The target was a chemotaxis protein from Coprothermobacter.

Target sequence: MRYITYDLGERVYASELLSVKEIVLKEELRSIPGAQPWLLGVMALRGQLLPVIDLGFRLQGRPSQGDKVLVLDSERPVGFLVDDVRNIEDVGELKPLPLELPDNVKRFLVGSFFHGGDIVLVLDLKKVLTEQELSEVTAP

Starting minibinder sequence: SMSLPEKKAEAFRLHKELAEIDNDTASRLFGSLKELVESDSDEAADRLIARFEREIRRARAAQ

Predicted complex (target, then binder):
């Protein structure tokens, strides 16, 4: 399976390359009054509006640092702000998650692998928002 | 004609296509895709699209 790797805080995460439609730079965001802290706002992307999720905040309560946005490959696209994008990796079988991870992080993870002596946590971007949350952020 | 944002999206699509048939080449060229994300150069986007199209044709011909 092919994965795109990226940074959030002090840890490296990965997601399936095919789940990512594209990577864009964070542009000027229009804030949404009353929105949850993990919803940074909306930006324009090729004439469409893209909701941008603060992935660091959603996972760790720590705002993402940087300007790279992973656009979810979906009929209802959303963007995930990360600290930086690293590379693509071809990984065979994923290993189990470490037992000492917080439950709020584990709910989005599907496994792990080693790269360069470091553990990489595999995050399913489709799990980051509930169906209710996705409907709310992509509503007309 | 495609705008620069549209060309960047096309380059990413072609990179994913190349990765399906020649992962080693796609991995080596991912750095160029990352550079394009940050670029304002329409010409650089055109060159990378053309490069990915050539690599896809080459990889398919080798199958």
């Amino acid at each position: 399976m092919r994965y795109i790797t990226y940074d959030l805080g002090e840890r490296v995460y990965a997601s399936e390359l095919l789940s990512v439609k594209e990577i864009v730079l964070k542009e000027e965001l229009r804030s949404i009054p009353g929105a949850q802290p993990w919803l940074l706002g909306v930006m324009a992307l090729r004439g469409q509006l893209l909701p941008v999720i603060d992935l660091g905040f959603r996972l760790q309560g720590r705002p993402s640092q940087g300007d790279k946005v992973l656009v979810l490959d979906s009929e209802r696209p959303v963007g995930f702000l990360v600290d930086d994008v690293r590379n693509i990796e071809d990984v065979g079988e994923l290993k189990p998650l470490p037992l000492e991870l917080p439950d709020n992080v584990k709910r989005f993870l599907v496994g792990s692998f080693f790269h360069g002596g470091d553990i990489v946590l595999v995050l399913d971007l489709k799990k980051v928002l509930t169906e209710q949350e996705l409907s709310e952020v992509t509503a007309p | 004609s495609m705008s620069l944002p549209e060309k960047k999206a096309e380059a990413f699509r072609l990179h994913k296509e190349l990765a399906e048939i020649d992962n080693d080449t796609a991995s080596r060229l991912f750095g160029s895709l990352k550079e394009l994300v940050e670029s304002d150069s329409d010409e650089a986007a055109d060159r990378l699209i053309a490069r990915f199209e050539r690599e896809i044709r080459r990889a398919r011909a080798a199958q």

Nothing was measured in a lab; every structure and every outcome here was a computer model's prediction.

The first mutant, K16E/K34H/V37I, was much less likely to bind than the start, by the model. In the starting binder, Lys16 lay against the target's Leu17 and Leu18, hydrogen-bonded to its Val20 backbone and formed a salt bridge with its Asp73. Binder Lys34 bonded to the backbone of target Arg86, and binder Val37 rested on target Ile23, Val24 and Leu25. The mutant could not be placed reliably. A negative charge near Asp73 was a plausible culprit, though any of the edits could have contributed.

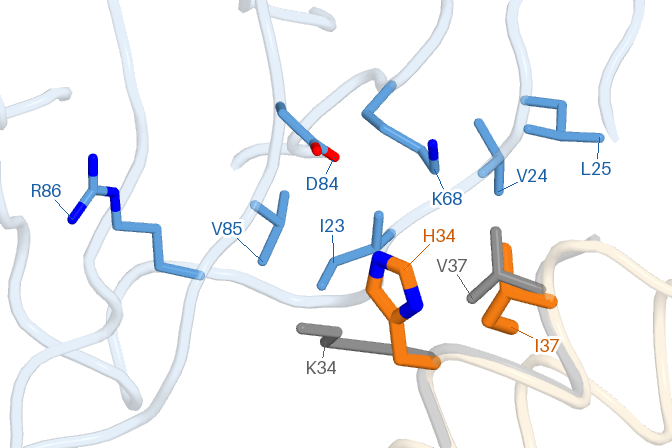
V37I and K34H, laid onto the earlier pose near target Ile23, Leu25 and Arg86, with old side chains gray, new ones orange and target residues blue. Here and below, any dashes link polar atoms that lie close in one sampled model; only those that persist from model to model count as bonds in the text.

With F12V/N23T, predicted binding was weaker than for the start. Phe12, on the binder's first helix, had covered the target from Val20 to Ile23, while Asn23, on the second helix, had touched target Arg2. No dependable structure of the complex emerged, but valine was probably too small to replace the ring.

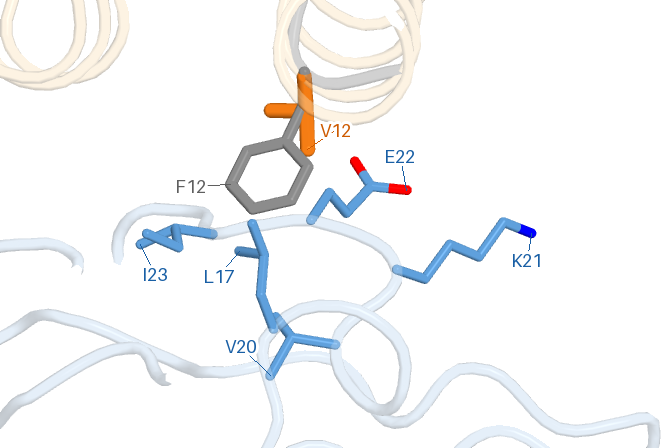
F12V, superimposed on the earlier pose, with target Leu17 and Val20 through Ile23.

K16V/K34R brought a predicted loss, and the start remained the running best. The model was unsure where this binder sat. Valine has neither the reach nor the charged tip that binder Lys16 had used to engage target Val20 and Asp73, which made it a likelier cause than the conservative edit at position 34.

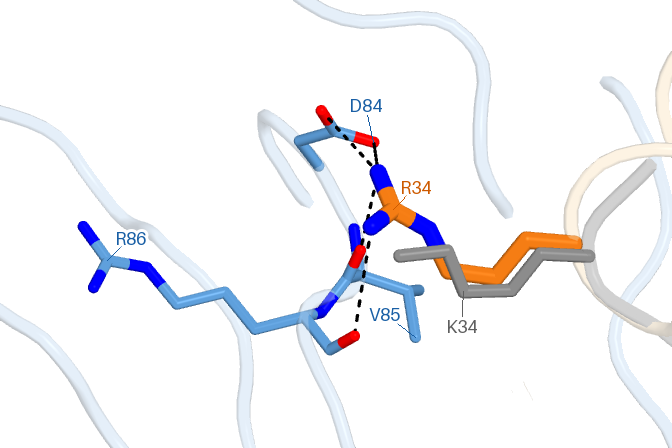
K34R beside target Asp84, Val85 and Arg86.

P5A/E20W left predicted binding about the same and was not kept. At binder position 5, alanine leaned on target Arg46 as proline had. Further along the first helix, Glu20 had only grazed target Arg2 and Leu18, and tryptophan, for all its size, merely brushed Arg2. New contacts elsewhere, including binder His15 against target Ile88, brought no evident benefit.

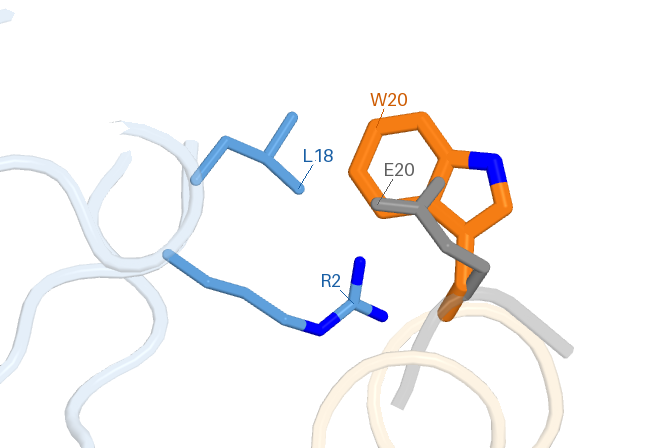
E20W near target Arg2 and Leu18.

N23I/K34R/E53R produced a large predicted gain and became the running best. The binder's new Ile23 kept the contact with target Arg2 and also reached Asp90. Binder Arg34 made the same backbone hydrogen bond as the lysine, and Arg53, on the third helix, had no lasting contact with the target. The binder's His15 and Phe30 also picked up target Ile88 and Arg86, respectively. Better nonpolar packing at position 23 was a reasonable explanation, although that edit was never tested alone.

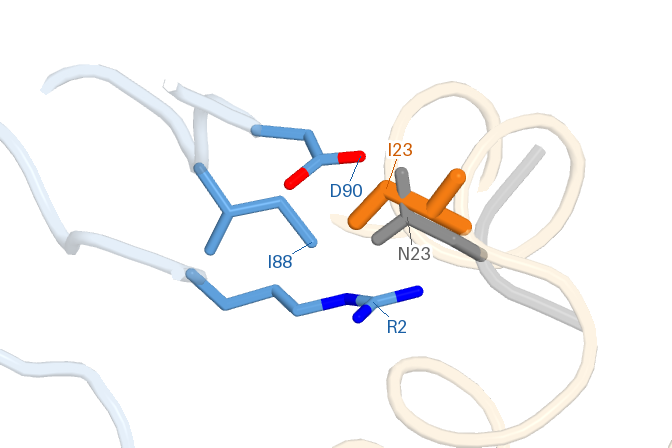
N23I with target Arg2, Ile88 and Asp90.

Adding E20M/D46E made predicted binding much stronger again, and both edits were carried forward. Where glutamate had hardly met the target, binder Met20 settled against target Arg2 and Leu18. Position 46, on the binder's third helix, made no steady contact before or after. A flexible, nonpolar chain may have fitted against the leucine and the arginine's carbon stem in a way that neither charged glutamate nor rigid tryptophan could, though a contribution from D46E remained possible.

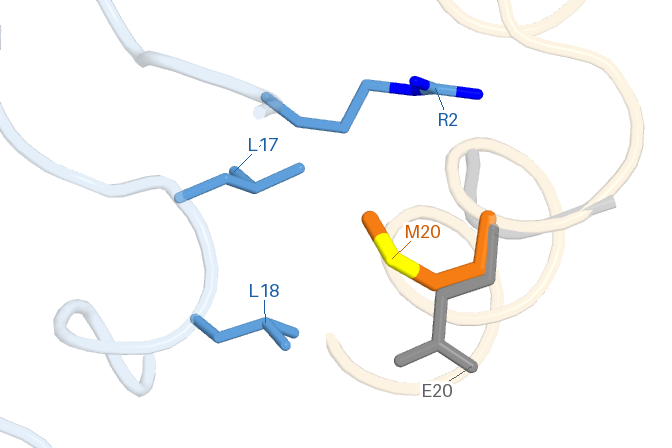
E20M alongside target Arg2, Leu17 and Leu18.

A19I/R34M/V37I was computed to be highly unfavorable against this new running best. Binder Ile19 kept alanine's backbone hydrogen bond to target Arg2 and added packing against Arg2, Leu17 and Ile88, but its binder neighbors His15 and Met20 lost their contacts. Met34 traded the hydrogen bond to target Arg86 for contact with Lys68 and Val85, and Ile37 held target Ile23 while losing Val24 and Leu25. The larger side chains at 19 and 37 may have propped the surfaces apart.

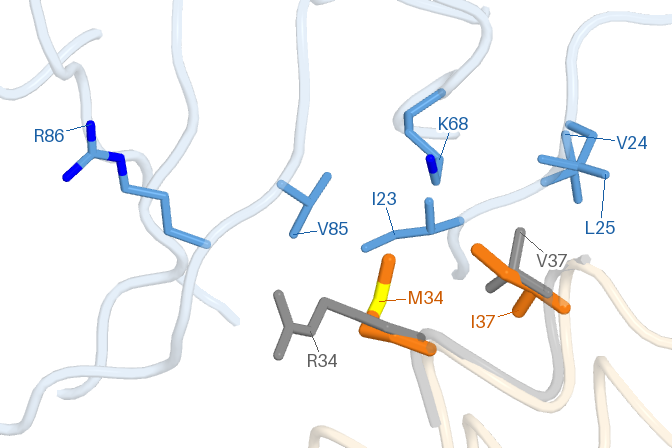
V37I and R34M with target Ile23, Val24, Leu25, Lys68, Val85 and Arg86.

For I23K/V37M, the result was a large predicted loss. Binder Ile23 had been lying against target Arg2 and Ile88, so lysine would have brought a positive charge close to another. Methionine at binder position 37 may have been too long for the patch that valine occupied. Both ideas stayed tentative because the model found no convincing way to dock the mutant.

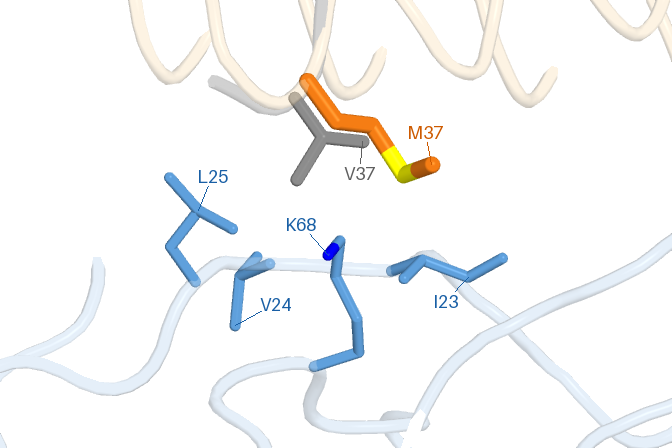
V37M near target Ile23, Val24, Leu25 and Lys68.

The model rated H15D/F30L far less likely to bind. Binder Phe30 had spread across a strand surface made of target Ile4 and Val85 through Ile88, and binder His15 had also touched Ile88. The mutant's placement was uncertain. Leucine presumably covered less of that surface than the flat ring, while aspartate would have set a charge beside a nonpolar side chain.

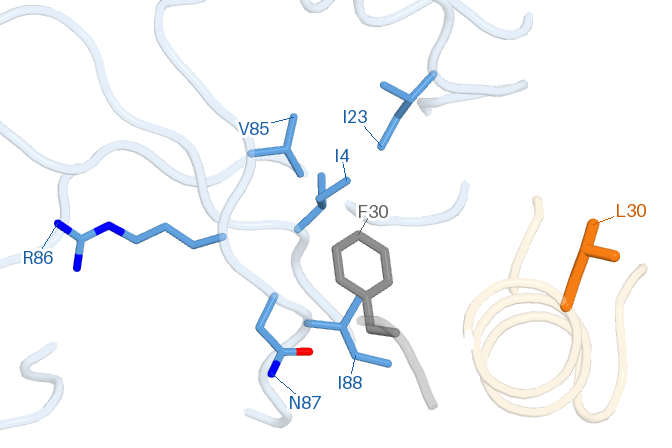
F30L, overlaid on the earlier pose, with target Ile4, Ile23 and Val85 through Ile88.

Predicted binding was much weaker with P5A/K16R. Binder Ala5 still touched target Arg46. Arg16 retained lysine's interactions with target Leu17, Leu18, Val20 and Asp73, and even added a hydrogen bond to the Leu18 backbone. The contacts did not explain the result. Since P5A had appeared earlier in a neutral mutant, suspicion fell mainly on the arginine.

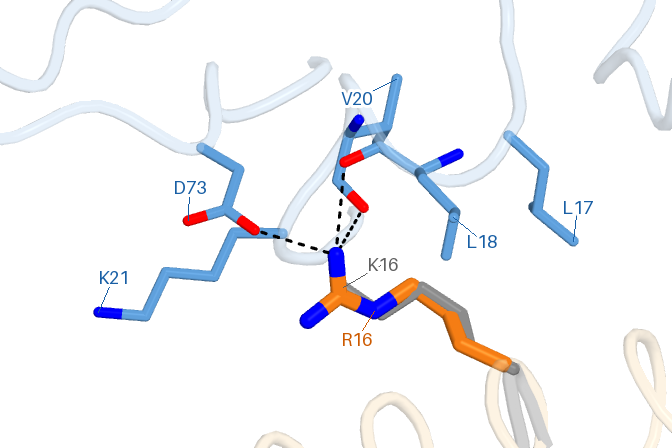
K16R among target Leu17, Leu18, Val20, Lys21 and Asp73.

E6D/F12M also came out as a large predicted loss. Binder Glu6 had rested against Arg46 in a target loop, which the shorter aspartate scarcely reached. In the running best, Phe12 lay on target Glu22 and Ile23, whereas methionine kept only Glu22. Both edits thinned the packing along the first helix, and either could have mattered.

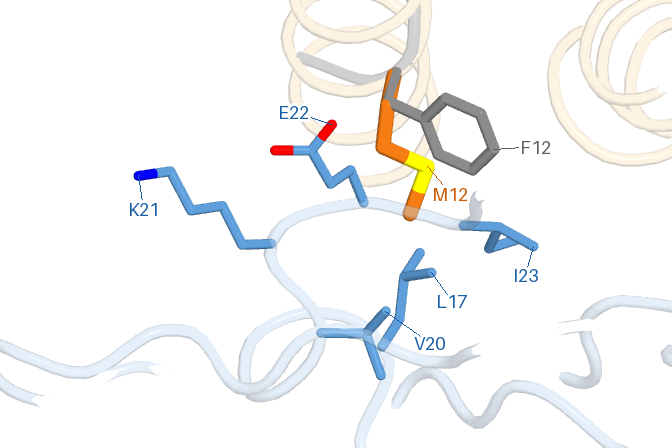
F12M facing target Leu17 and Val20 through Ile23.

K16R/A26E was strongly unfavorable in the computation. Binder Arg16 kept the salt bridge to target Asp73 and engaged Leu18 and Lys21, but gave up Leu17 and the Val20 hydrogen bond. Glu26, like the alanine before it, only skimmed target Ile88. The binder's Glu6, His15 and Met20 all lost contacts too. With arginine at 16 now in two poor mutants, its broad tip looked a worse fit than lysine's compact one, despite the shared charge.

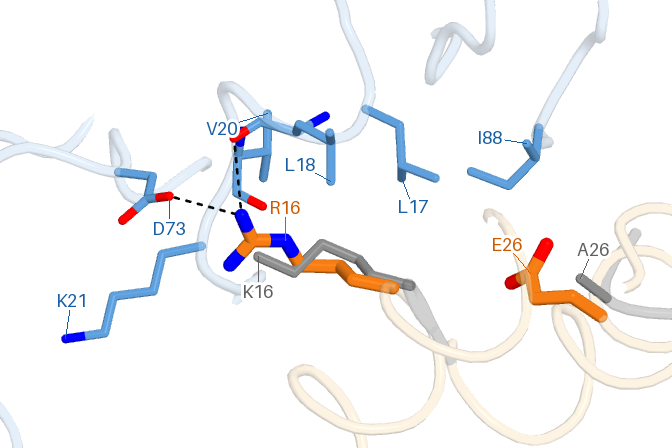
K16R and A26E with target Leu17, Leu18, Val20, Lys21, Asp73 and Ile88.

E6M/F30W weakened predicted binding. Binder Trp30 covered much the same surface as phenylalanine, reached target Ile23 and hydrogen-bonded to the backbone of target Arg86. However, the binder's own Ile23 came away from target Ile88, and Met6 made little contact with target Arg46. The bigger ring may have displaced a neighbor, or the cost may have come from position 6.

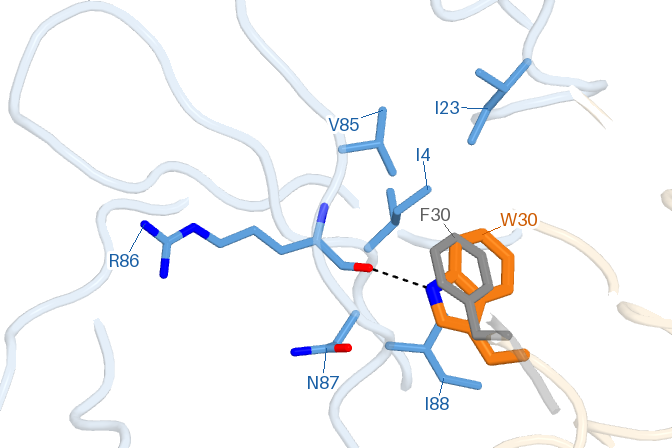
F30W against target Ile4, Ile23 and Val85 through Ile88.

H15L/D40K strengthened predicted binding and became the running best. The edited residues offered no direct explanation: binder Leu15 touched target Ile88 less than histidine had, and position 40, in a binder loop, had no stable contact either way. The new interactions appeared on the second helix, where binder Ile23 reached target Glu89 and Asp90, and Ser27 hydrogen-bonded to target Asn87. The edits may have let the binder sit a little differently.

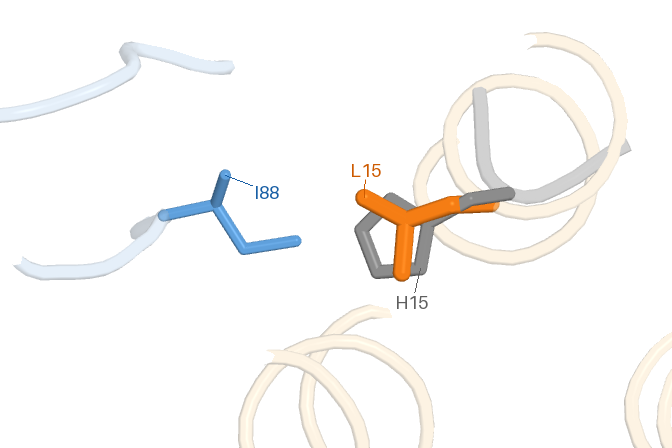
H15L next to target Ile88.

On that background, A9E/L15F made no appreciable difference to predicted binding and was dropped. Binder Ala9 had hardly reached the target; glutamate formed salt bridges with target Lys21 and Arg46, but also approached the negative Glu22. Binder Phe15 packed against target Leu17 and Ile88, while binder Ile23 lost target Glu89. Repulsion and the cost of stripping water from charged groups may have offset the added contacts.

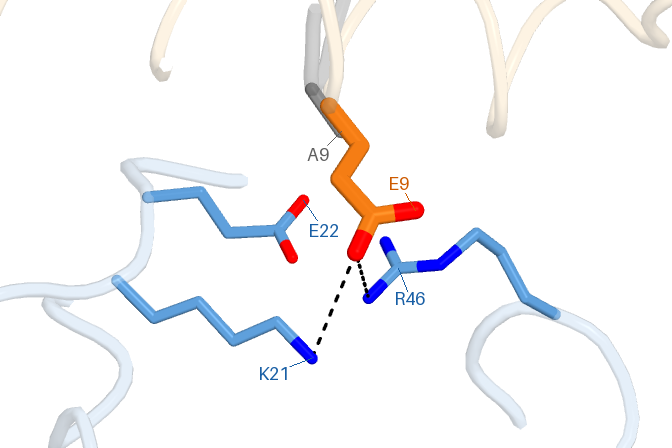
A9E amid target Lys21, Glu22 and Arg46.

A9V/K16Q/R34E was about as likely to bind as the running best, by the model, and did not replace it. Binder Gln16 preserved the packing against target Leu17 and Leu18 and the hydrogen bond to Val20, adding another to the Leu17 backbone. This suggested that a slender hydrogen-bond donor mattered more there than a charge. Binder Val9 gained contact with target Arg46, while Glu34, replacing an arginine that by then barely met the target, sat near the like-charged target Asp84. Opposing effects could have cancelled.

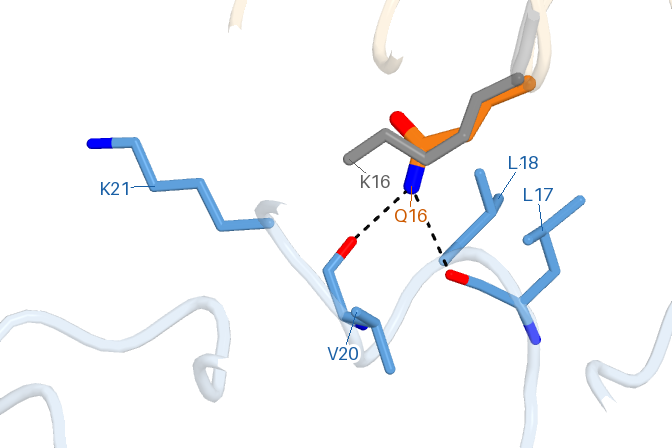
K16Q with target Leu17, Leu18, Val20 and Lys21.

A large predicted loss followed from P5D/A19E/E38Q. Binder Asp5 stayed against target Arg46. Glu19 gained packing and a salt bridge with target Arg2, but binder Met20 lost that same arginine and Lys16 lost target Leu18. As with isoleucine, a larger residue at 19 seemed to gain contacts at its neighbors' expense. Meanwhile, Gln38 gave up glutamate's salt bridge to target Lys68 and its contact with Leu25, another possible cost.

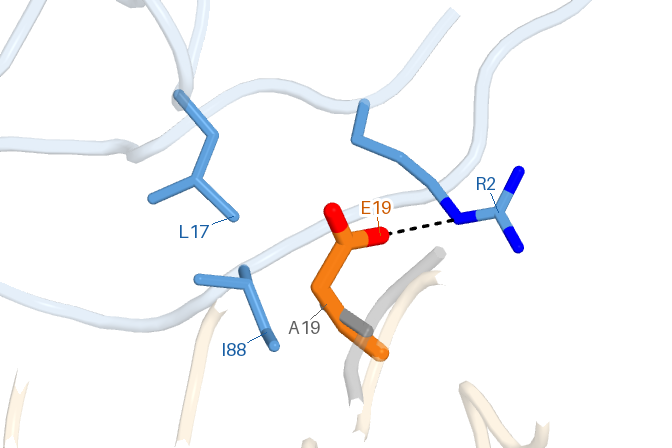
A19E beside target Arg2, Leu17 and Ile88.

With F12I/K16F, predicted binding became far weaker, and the model settled on no trustworthy arrangement. Isoleucine removed the binder ring that had spanned target Val20 through Ile23, and phenylalanine at 16 had no side-chain donor for the Val20 backbone. Nonpolar character alone apparently could not substitute for shape and hydrogen bonding.

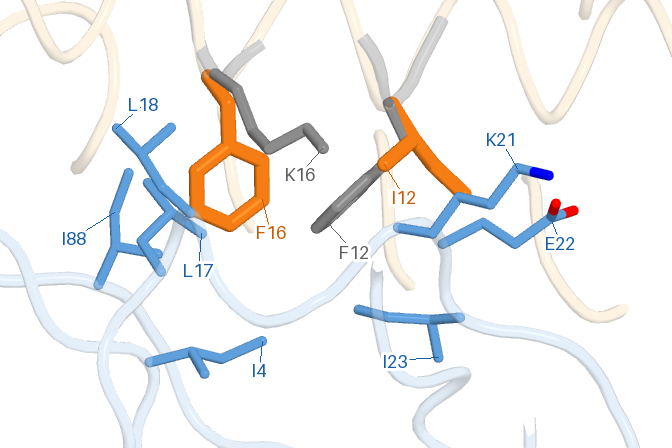
K16F and F12I, placed on the earlier pose, with target Leu17, Leu18 and Lys21 through Ile23.

The best design overall therefore carried H15L/E20M/N23I/K34R/D40K/D46E/E53R. Its predicted binding was much stronger than the start's, and its interface was modelled with confidence.

Final sequence: SMSLPEKKAEAFRLLKELAMIDIDTASRLFGSLRELVESKSDEAAERLIARFRREIRRARAAQ

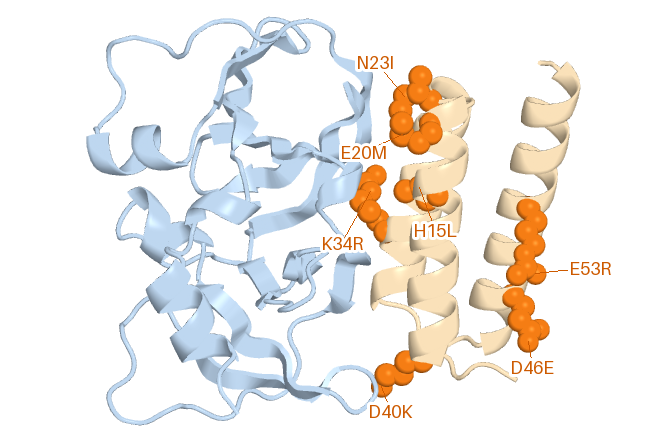
The whole final complex, with the target pale blue, the binder pale orange and side chains that differ from the start as orange spheres.

Taken together, the predictions favored a binder that laid two helices across the target's strands and nearby residues, anchored by the aromatic rings of Phe12 and Phe30. The former covered target Val20 through Ile23, and the latter covered target Ile4 and Val85 through Ile88. Binder position 16 suited a slender donor, lysine or apparently glutamine, that could lie along target Leu17 and Leu18 and reach the Val20 backbone. Around target Arg2, the favored binder combination was nonpolar Met20 and Ile23 with a small Ala19. Compact Val37 fitted target Ile23 through Leu25, Glu38 paired with target Lys68, Ser27 bonded to target Asn87, and Pro5 and Glu6 rested on target Arg46.

The predictions disfavored mutants that replaced either phenylalanine, enlarged binder position 19 or 37, put arginine, glutamate or a nonpolar residue at 16, or introduced aspartate at 15 or lysine at 23. Because edits always came in groups, each of these preferences was an inference. Extra salt bridges and extra bulk did not reliably help, and the model tended to favor packing that extended the interface while leaving the neighboring anchors in place.